# Substitutions in a nanobody against an Anaerococcus DUF1871 family protein

The target was a DUF1871 family protein from Anaerococcus: MKIDNIIKEWDPYSLFPFAPKDEYNAEINQIKSFIKKEKDIDNLAKYLESIFDVDFIYDENKKNFLEIAKELV

The starting nanobody, numbered sequentially along its chain, was: QLQLVESGGGLVQAGGSLRLSCTASGFLGGMGWFRQGPGKEREFVASILVISGITYYADSVKGRFTISRDNAKNTLYLQMNSLKSEDTAVYYCATKAILPLPGGGTETEIYWGKGTRVTVSS

A model of the two together, with the target as the first chain:
Amino acid sequence: MKIDNIIKEWDPYSLFPFAPKDEYNAEINQIKSFIKKEKDIDNLAKYLESIFDVDFIYDENKKNFLEIAKELV
Amino acid sequence: QLQLVESGGGLVQAGGSLRLSCTASGFLGGMGWFRQGPGKEREFVASILVISGITYYADSVKGRFTISRDNAKNTLYLQMNSLKSEDTAVYYCATKAILPLPGGGTETEIYWGKGTRVTVSS
Repeated sequence: MKIDNIIKEWDPYSLFPFAPKDEYNAEINQIKSFIKKEKDIDNLAKYLESIFDVDFIYDENKKNFLEIAKELV
Repeated sequence: QLQLVESGGGLVQAGGSLRLSCTASGFLGGMGWFRQGPGKEREFVASILVISGITYYADSVKGRFTISRDNAKNTLYLQMNSLKSEDTAVYYCATKAILPLPGGGTETEIYWGKGTRVTVSS
């Protein structure tokens, strides 16, 4: 719920409203699983960079992985 | 400044076909078609994602409408077949745009065209 809202509001690929609201569900589930085992913000930010393809993040302001990681924990 | 220009609307008999076009200076992230029928709220019709090319359709148009794009012409198309009276609406093209903020930085917003009217007579 909180994680879901943060990722959907972030919308790193600028997909909404052109994609269904569940388009990020795979990434959301990966993040939920990672956070169960790891709470370090720097490690989470690195993880986000590994599961989101920065080449498809056209808005440079959305390459803010550390800020997003801080919101998720 | 992003400009979206729709065309191709008109009057058509039920069962007929129309092809809508939308020309833009560029498309980011995703692009699509929405419509607003008489006395109704604007609703999603179809979309295509820029990089993946994945398409999405509202259930009410699946199998009848096809969205496509021509990258060389910066043009988005909506092929509408087997039209029904329920498809009568103003059809809007939309995409995301990155807009500069007054204090620096950017934001993304949905940019809408002016719309093109489709009327399906029985």

Binding was never measured, and all structures and effects described here are computed predictions.

## A94→Y

Binder A94, at the base of CDR3, lay against target F18. Relative to the starting design, which was the initial baseline, A94→Y was predicted to be detrimental to binding. The candidate could not be placed reliably, perhaps because tyrosine crowded the target's ring.

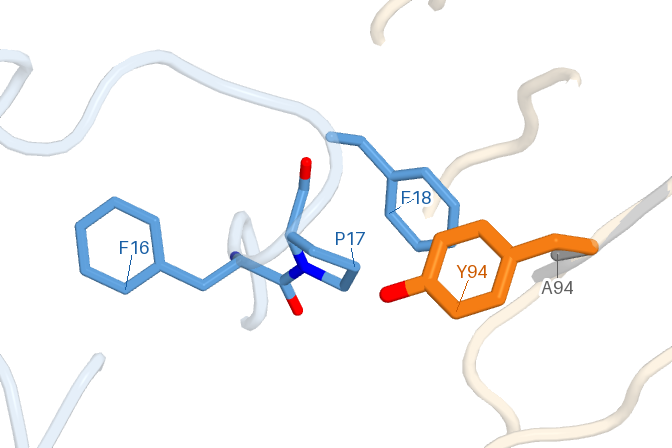
A94→Y overlaid on the earlier design's pose, with the old side chain gray, the new one orange and target F16, P17 and F18 blue. Throughout, dashed lines are the polar contacts of just the one model drawn; only those that persist from model to model count as bonds in the text.

## Y56→D

Binder Y56, at the end of CDR2, contacted target A19 and P20 and hydrogen-bonded to E23. When it was replaced by aspartate, predicted affinity fell. No dependable pose emerged, but a short acid would plausibly lose the ring's packing and repel E23.

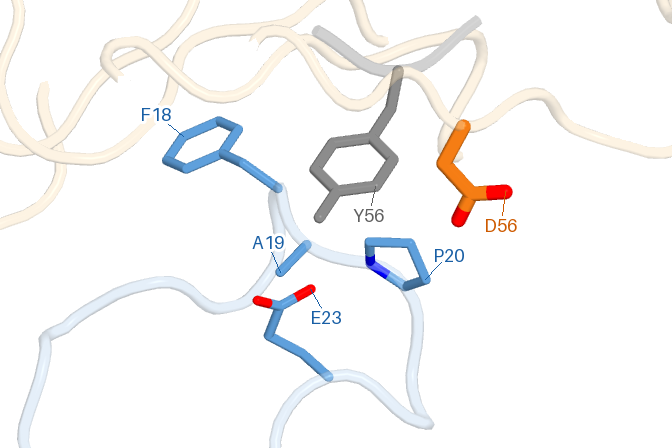
Y56→D with target F18, A19, P20 and E23.

## L49→W

In CDR2, binder L49 touched target L15, F18 and A19. L49→W kept predicted affinity near baseline and was not retained. The candidate's placement was uncertain, so contacts could not explain this tolerance.

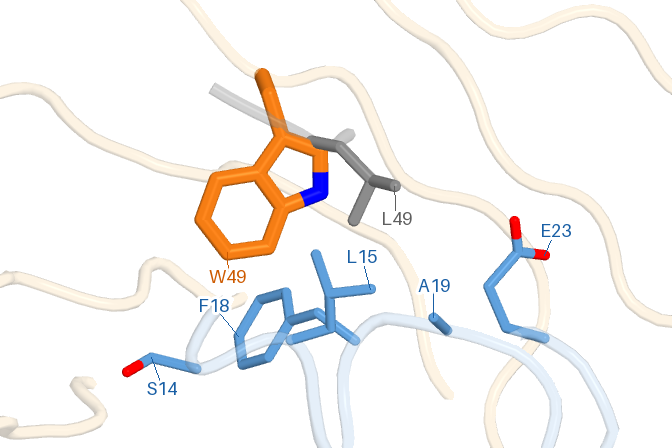
L49→W with target S14, L15, F18, A19 and E23.

## G29→L

Binder G29, in CDR1, only grazed target Y13, S14 and Y58. G29→L made the nanobody a far better predicted binder and entered the baseline. Leucine rested against Y58, probably supplying nonpolar surface that glycine lacked. Binder L101 also gained contact with target E60, and binder T106 formed hydrogen bonds to the Y58 and E60 backbones, while contacts with target L15, F56 and N61 were lost.

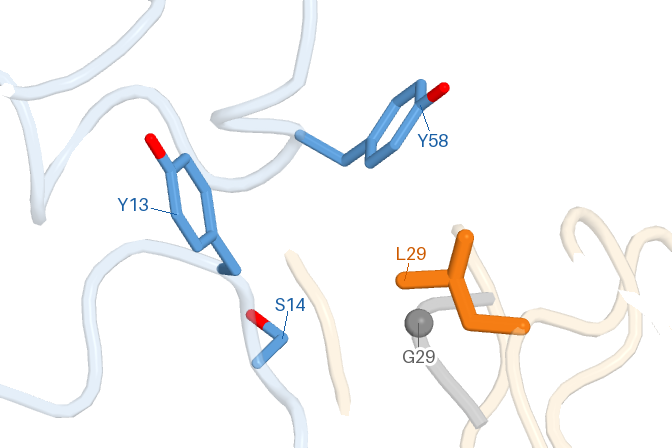
G29→L with target Y13, S14 and Y58.

## M31→E and K96→S

Binder M31 in CDR1 scarcely reached target F18. K96 in CDR3 formed a salt bridge with target D11, contacted S14 and F18, and hydrogen-bonded to the F16 backbone. The candidate with M31→E and K96→S was expected to bind less tightly than the baseline. Serine kept only the F18 contact and glutamate remained peripheral, suggesting that the loss of lysine mattered, although neither substitution was tested alone.

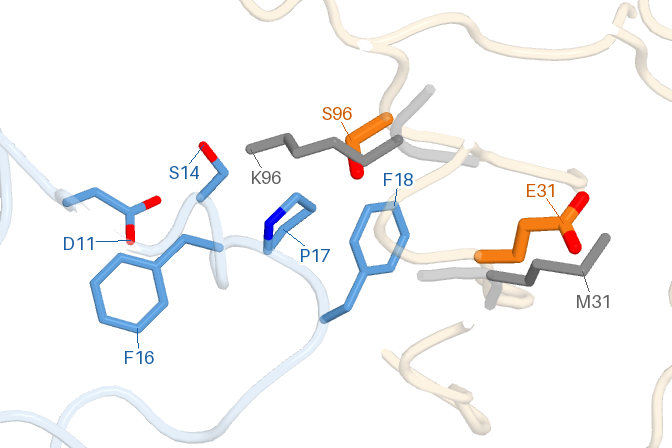
M31→E and K96→S with target D11, S14, F16, P17 and F18.

## A94→Y in the L29 background

Binder A94 still met target F18. Relative to the baseline carrying L29, A94→Y was predicted to be strongly detrimental. The complex was again poorly defined, consistent with too little room for a ring.

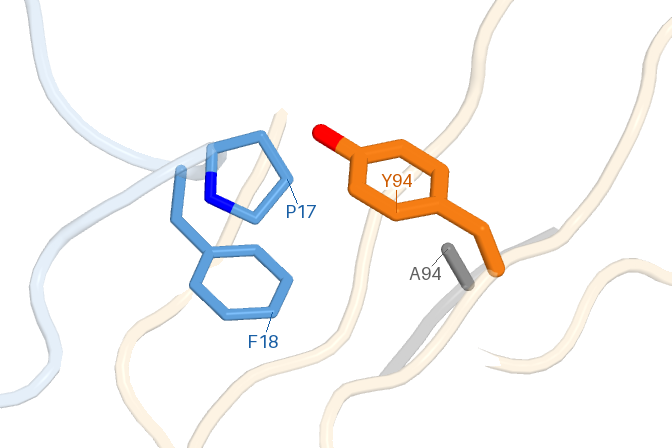
A94→Y with target P17 and F18.

## E107→T and I110→D

In CDR3, binder E107 skimmed target Y58, D59 and N61, and binder I110 lay against P17. With E107→T and I110→D, computed affinity rose, and both were carried forward. T107 hydrogen-bonded to target D59, whereas binder T108 lost its bonds to that residue and D110 made little target contact. Removing a negative charge near D59 may have helped, but this candidate did not separate the two effects.

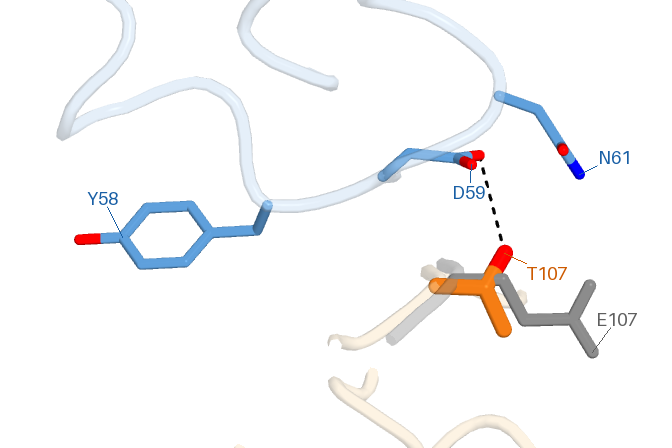
E107→T with target Y58, D59 and N61.

## G105→H

Binder G105, in CDR3, had marginal contact with target E60. G105→H left predicted affinity at about baseline and was not kept. Histidine lay against E60 and hydrogen-bonded to it, but binder L101 lost its E60 contact, possibly cancelling the gain.

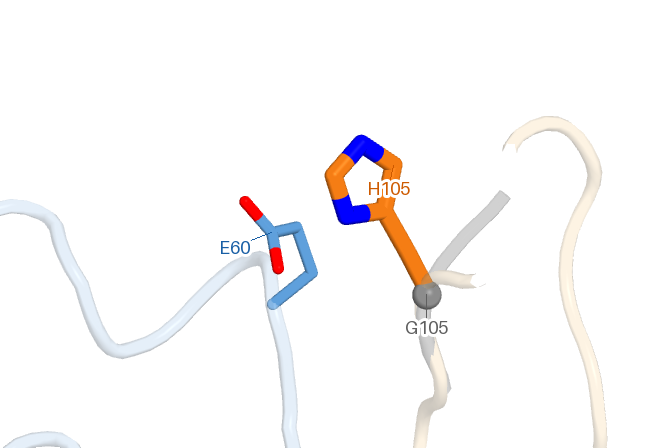
G105→H with target E60.

## S47→R and Y56→H

Binder S47, at the start of CDR2, touched target F18 and hydrogen-bonded to its backbone, while binder Y56 engaged A19, P20 and E23. Together, S47→R and Y56→H made a much poorer predicted binder than the baseline. No reliable pose was obtained. Arginine may have been too large for the serine site, though histidine could also have contributed.

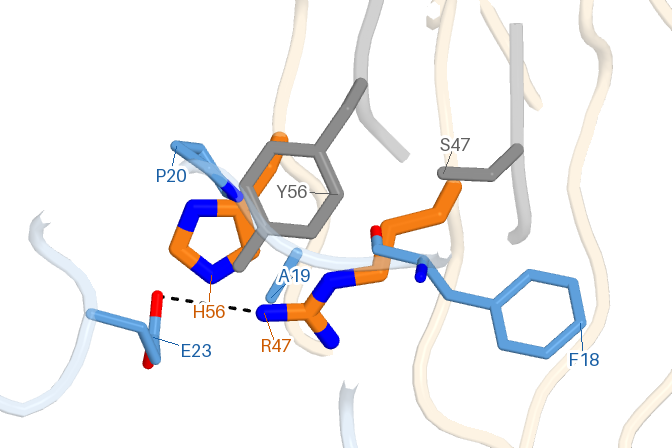
S47→R and Y56→H with target F18, A19, P20 and E23.

## G30→L

Binder G30, in CDR1, only brushed target F18. The G30→L candidate was expected to bind more tightly and became the baseline. Leucine contacted target L15 and F18, and binder framework residue F44 now met F18, A19 and P20. Fuller coverage of this nonpolar loop apparently outweighed the losses, which included the hydrogen bond from binder Y56 to target E23.

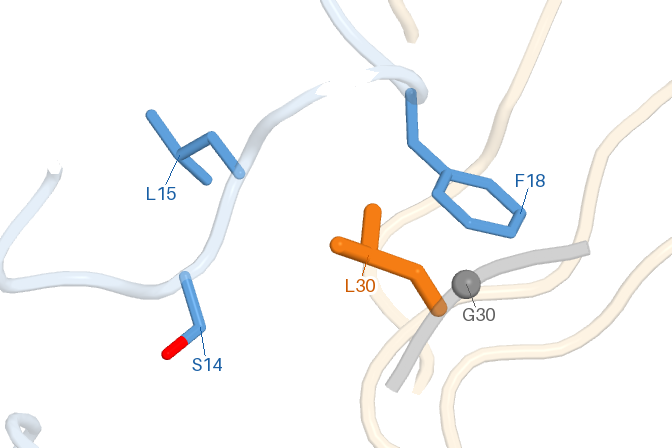
G30→L with target S14, L15 and F18.

## A94→V

Binder A94 remained against target F18. Relative to the baseline, A94→V was predicted to be highly detrimental to binding. Valine still touched F18, but binder L30 lost target L15 and binder F44 lost A19. Even modest added bulk seemed to disturb the seating of the loop, in keeping with the tyrosine results.

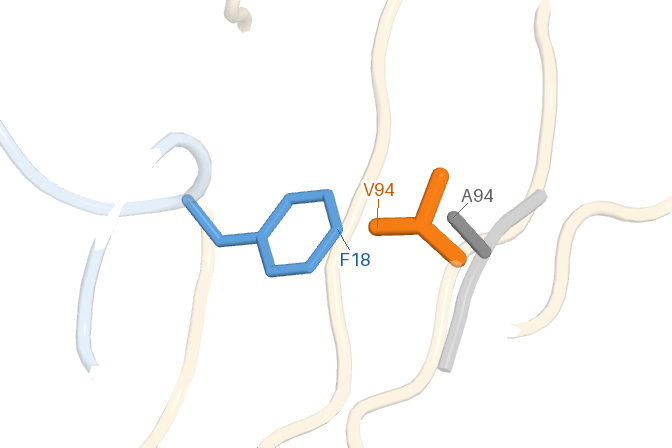
A94→V with target F18.

## K96→Q and L101→T

Binder K96 contacted target S14, F18 and the F16 backbone, and L101, further along CDR3, touched target E60. With K96→Q and L101→T, modelled affinity fell sharply. Glutamine preserved the packing but hydrogen-bonded to the backbone of S14 instead of F16, and threonine found no consistent partner. The lost positive charge, the lost leucine contact or both could have been responsible.

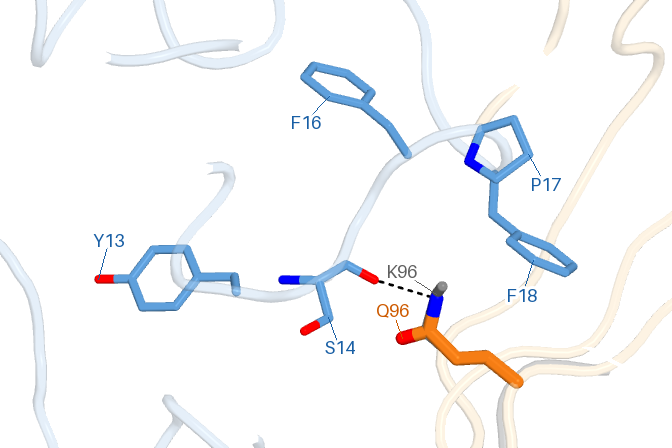
K96→Q with target Y13, S14, F16, P17 and F18.

## Y56→F and A94→Y

Binder Y56 lay along target A19, P20 and E23, and binder A94 adjoined F18. Combining Y56→F with A94→Y lowered predicted affinity far below baseline, and the binding arrangement was unresolved. Y94 was the likelier cause given its earlier effects alone, leaving the value of the Y56 hydroxyl unknown.

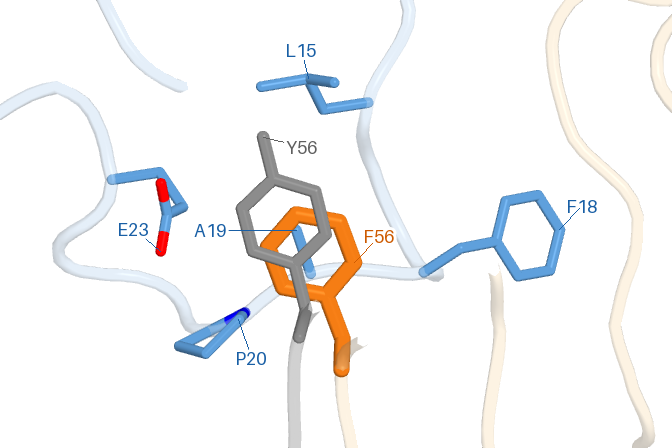
Y56→F with target L15, F18, A19, P20 and E23.

## L101→V and D110→Y

Binder L101 contacted target E60, while binder D110 sat at the fringe of F16, P17 and F18. L101→V with D110→Y made a far poorer predicted binder than the baseline. Without a trustworthy pose, the explanation was tentative: valine might have fallen short of E60, or tyrosine might have crowded the target loop.

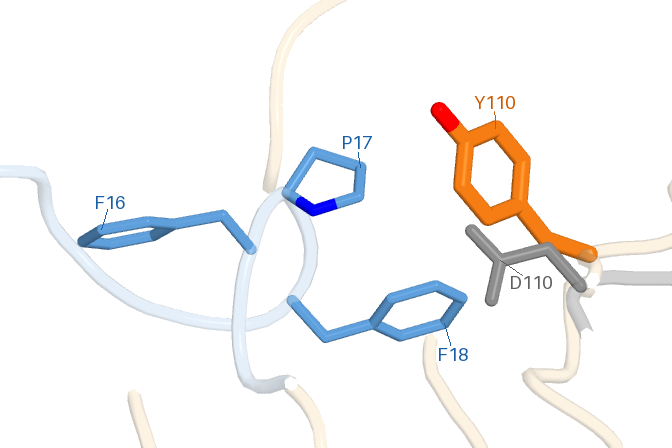
D110→Y with target F16, P17 and F18.

## D110→N

D110→N removed the charge from a binder residue that hardly touched target F16, P17 and F18. The candidate was expected to bind about as well as the baseline, which was kept. Asparagine stayed peripheral, and binder T108 regained hydrogen bonds to target D59. A negative charge at 110 thus appeared dispensable.

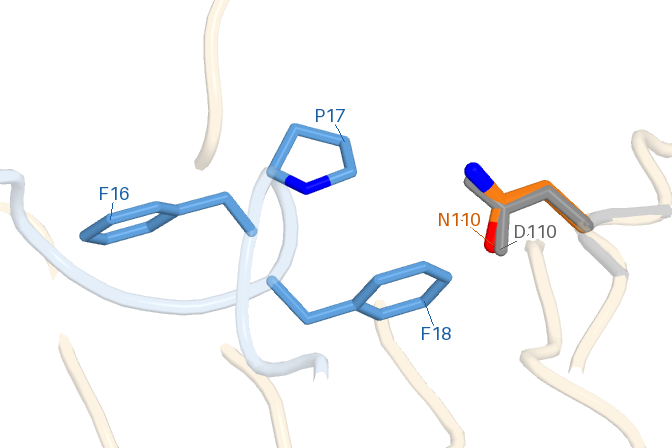
D110→N with target F16, P17 and F18.

## D110→I

D110→I restored the binder's starting residue where aspartate had skirted target F16, P17 and F18. Relative to the baseline, it was predicted to be detrimental. Isoleucine contacted P17 and F18, yet binder T108 lost contact with target Y58. Nonpolar bulk here may have shifted CDR3 unfavorably, which suggested that I110→D had contributed to the earlier paired gain.

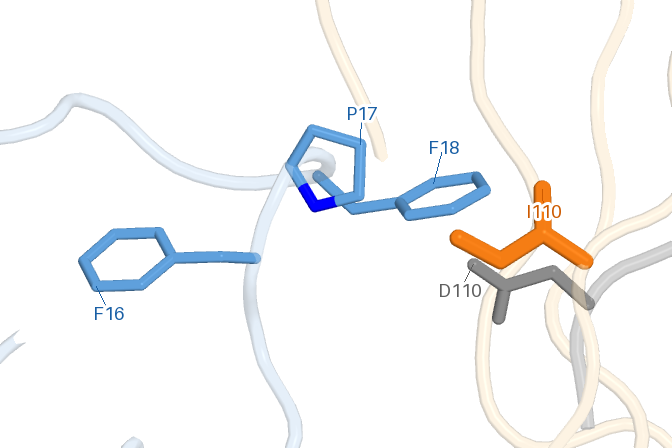
D110→I with target F16, P17 and F18.

## I51→T and T108→Q

Binder I51 in CDR2 lightly touched target Y58, and T108 in CDR3 rested against it. With I51→T and T108→Q, predicted affinity dropped steeply. T51 hydrogen-bonded to target Y58 and Q108 to target S14, but binder L101 lost E60 and binder T106 lost its bonds to the Y58 and E60 backbones. The new bonds probably could not compensate for a loosened CDR3, although the responsible substitution was not isolated.

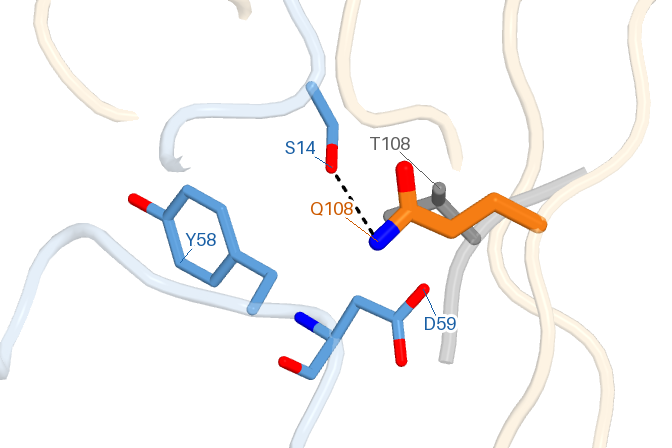
T108→Q with target S14, Y58 and D59.

## I98→F

Binder I98, in CDR3, lay against target Y58. I98→F made the nanobody a poorer predicted binder than the baseline. Phenylalanine still reached Y58, but binder T107 lost its backbone hydrogen bond to that residue and T108 lost its packing there. The larger ring may have displaced these neighbors.

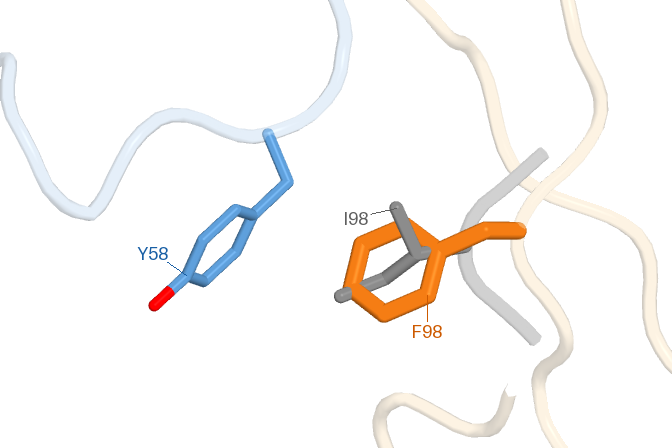
I98→F with target Y58.

## Final design and target preferences

The best design carried G29→L, G30→L, E107→T and I110→D. It had a confidently modelled interface and was predicted to bind far better than the start.

Its sequence was: QLQLVESGGGLVQAGGSLRLSCTASGFLLLMGWFRQGPGKEREFVASILVISGITYYADSVKGRFTISRDNAKNTLYLQMNSLKSEDTAVYYCATKAILPLPGGGTTTEDYWGKGTRVTVSS

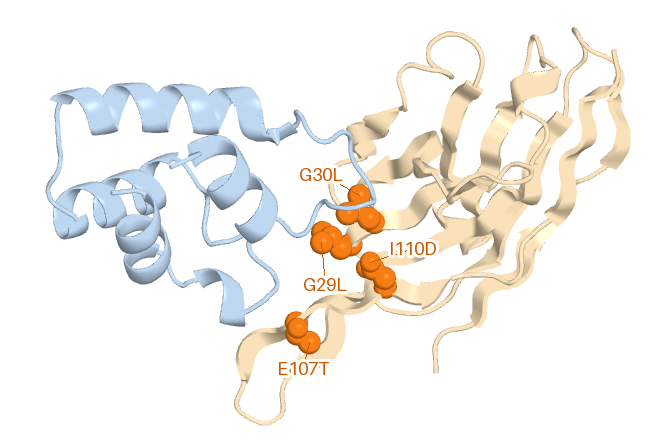
The final complex, with the target pale blue, the binder pale orange and side chains that differ from the start as orange spheres.

The predictions favored close, largely nonpolar coverage of two target regions. The loop around target F18 was held by binder L30, F34, F44 and Y56, together with small residues at 47 and 94 and a lysine at 96 that reached the F16 backbone. Target Y58 to E60 was best served by aliphatic side chains at binder positions 29, 98 and 101 and threonines at 106 to 108, which supplied hydrogen bonds and packing. At binder position 110, aspartate or asparagine was preferred to isoleucine. Support for S47, K96, L101, T107 and T108 came from contacts and paired substitutions, and that for F34, F44 and T106 from contacts alone.

The predictions disfavored enlarging binder A94, placing aspartate at 56 and introducing phenylalanine at 98. Added hydrogen bonds brought no predicted benefit in candidates that also gave up the packing of binder L101 against target E60.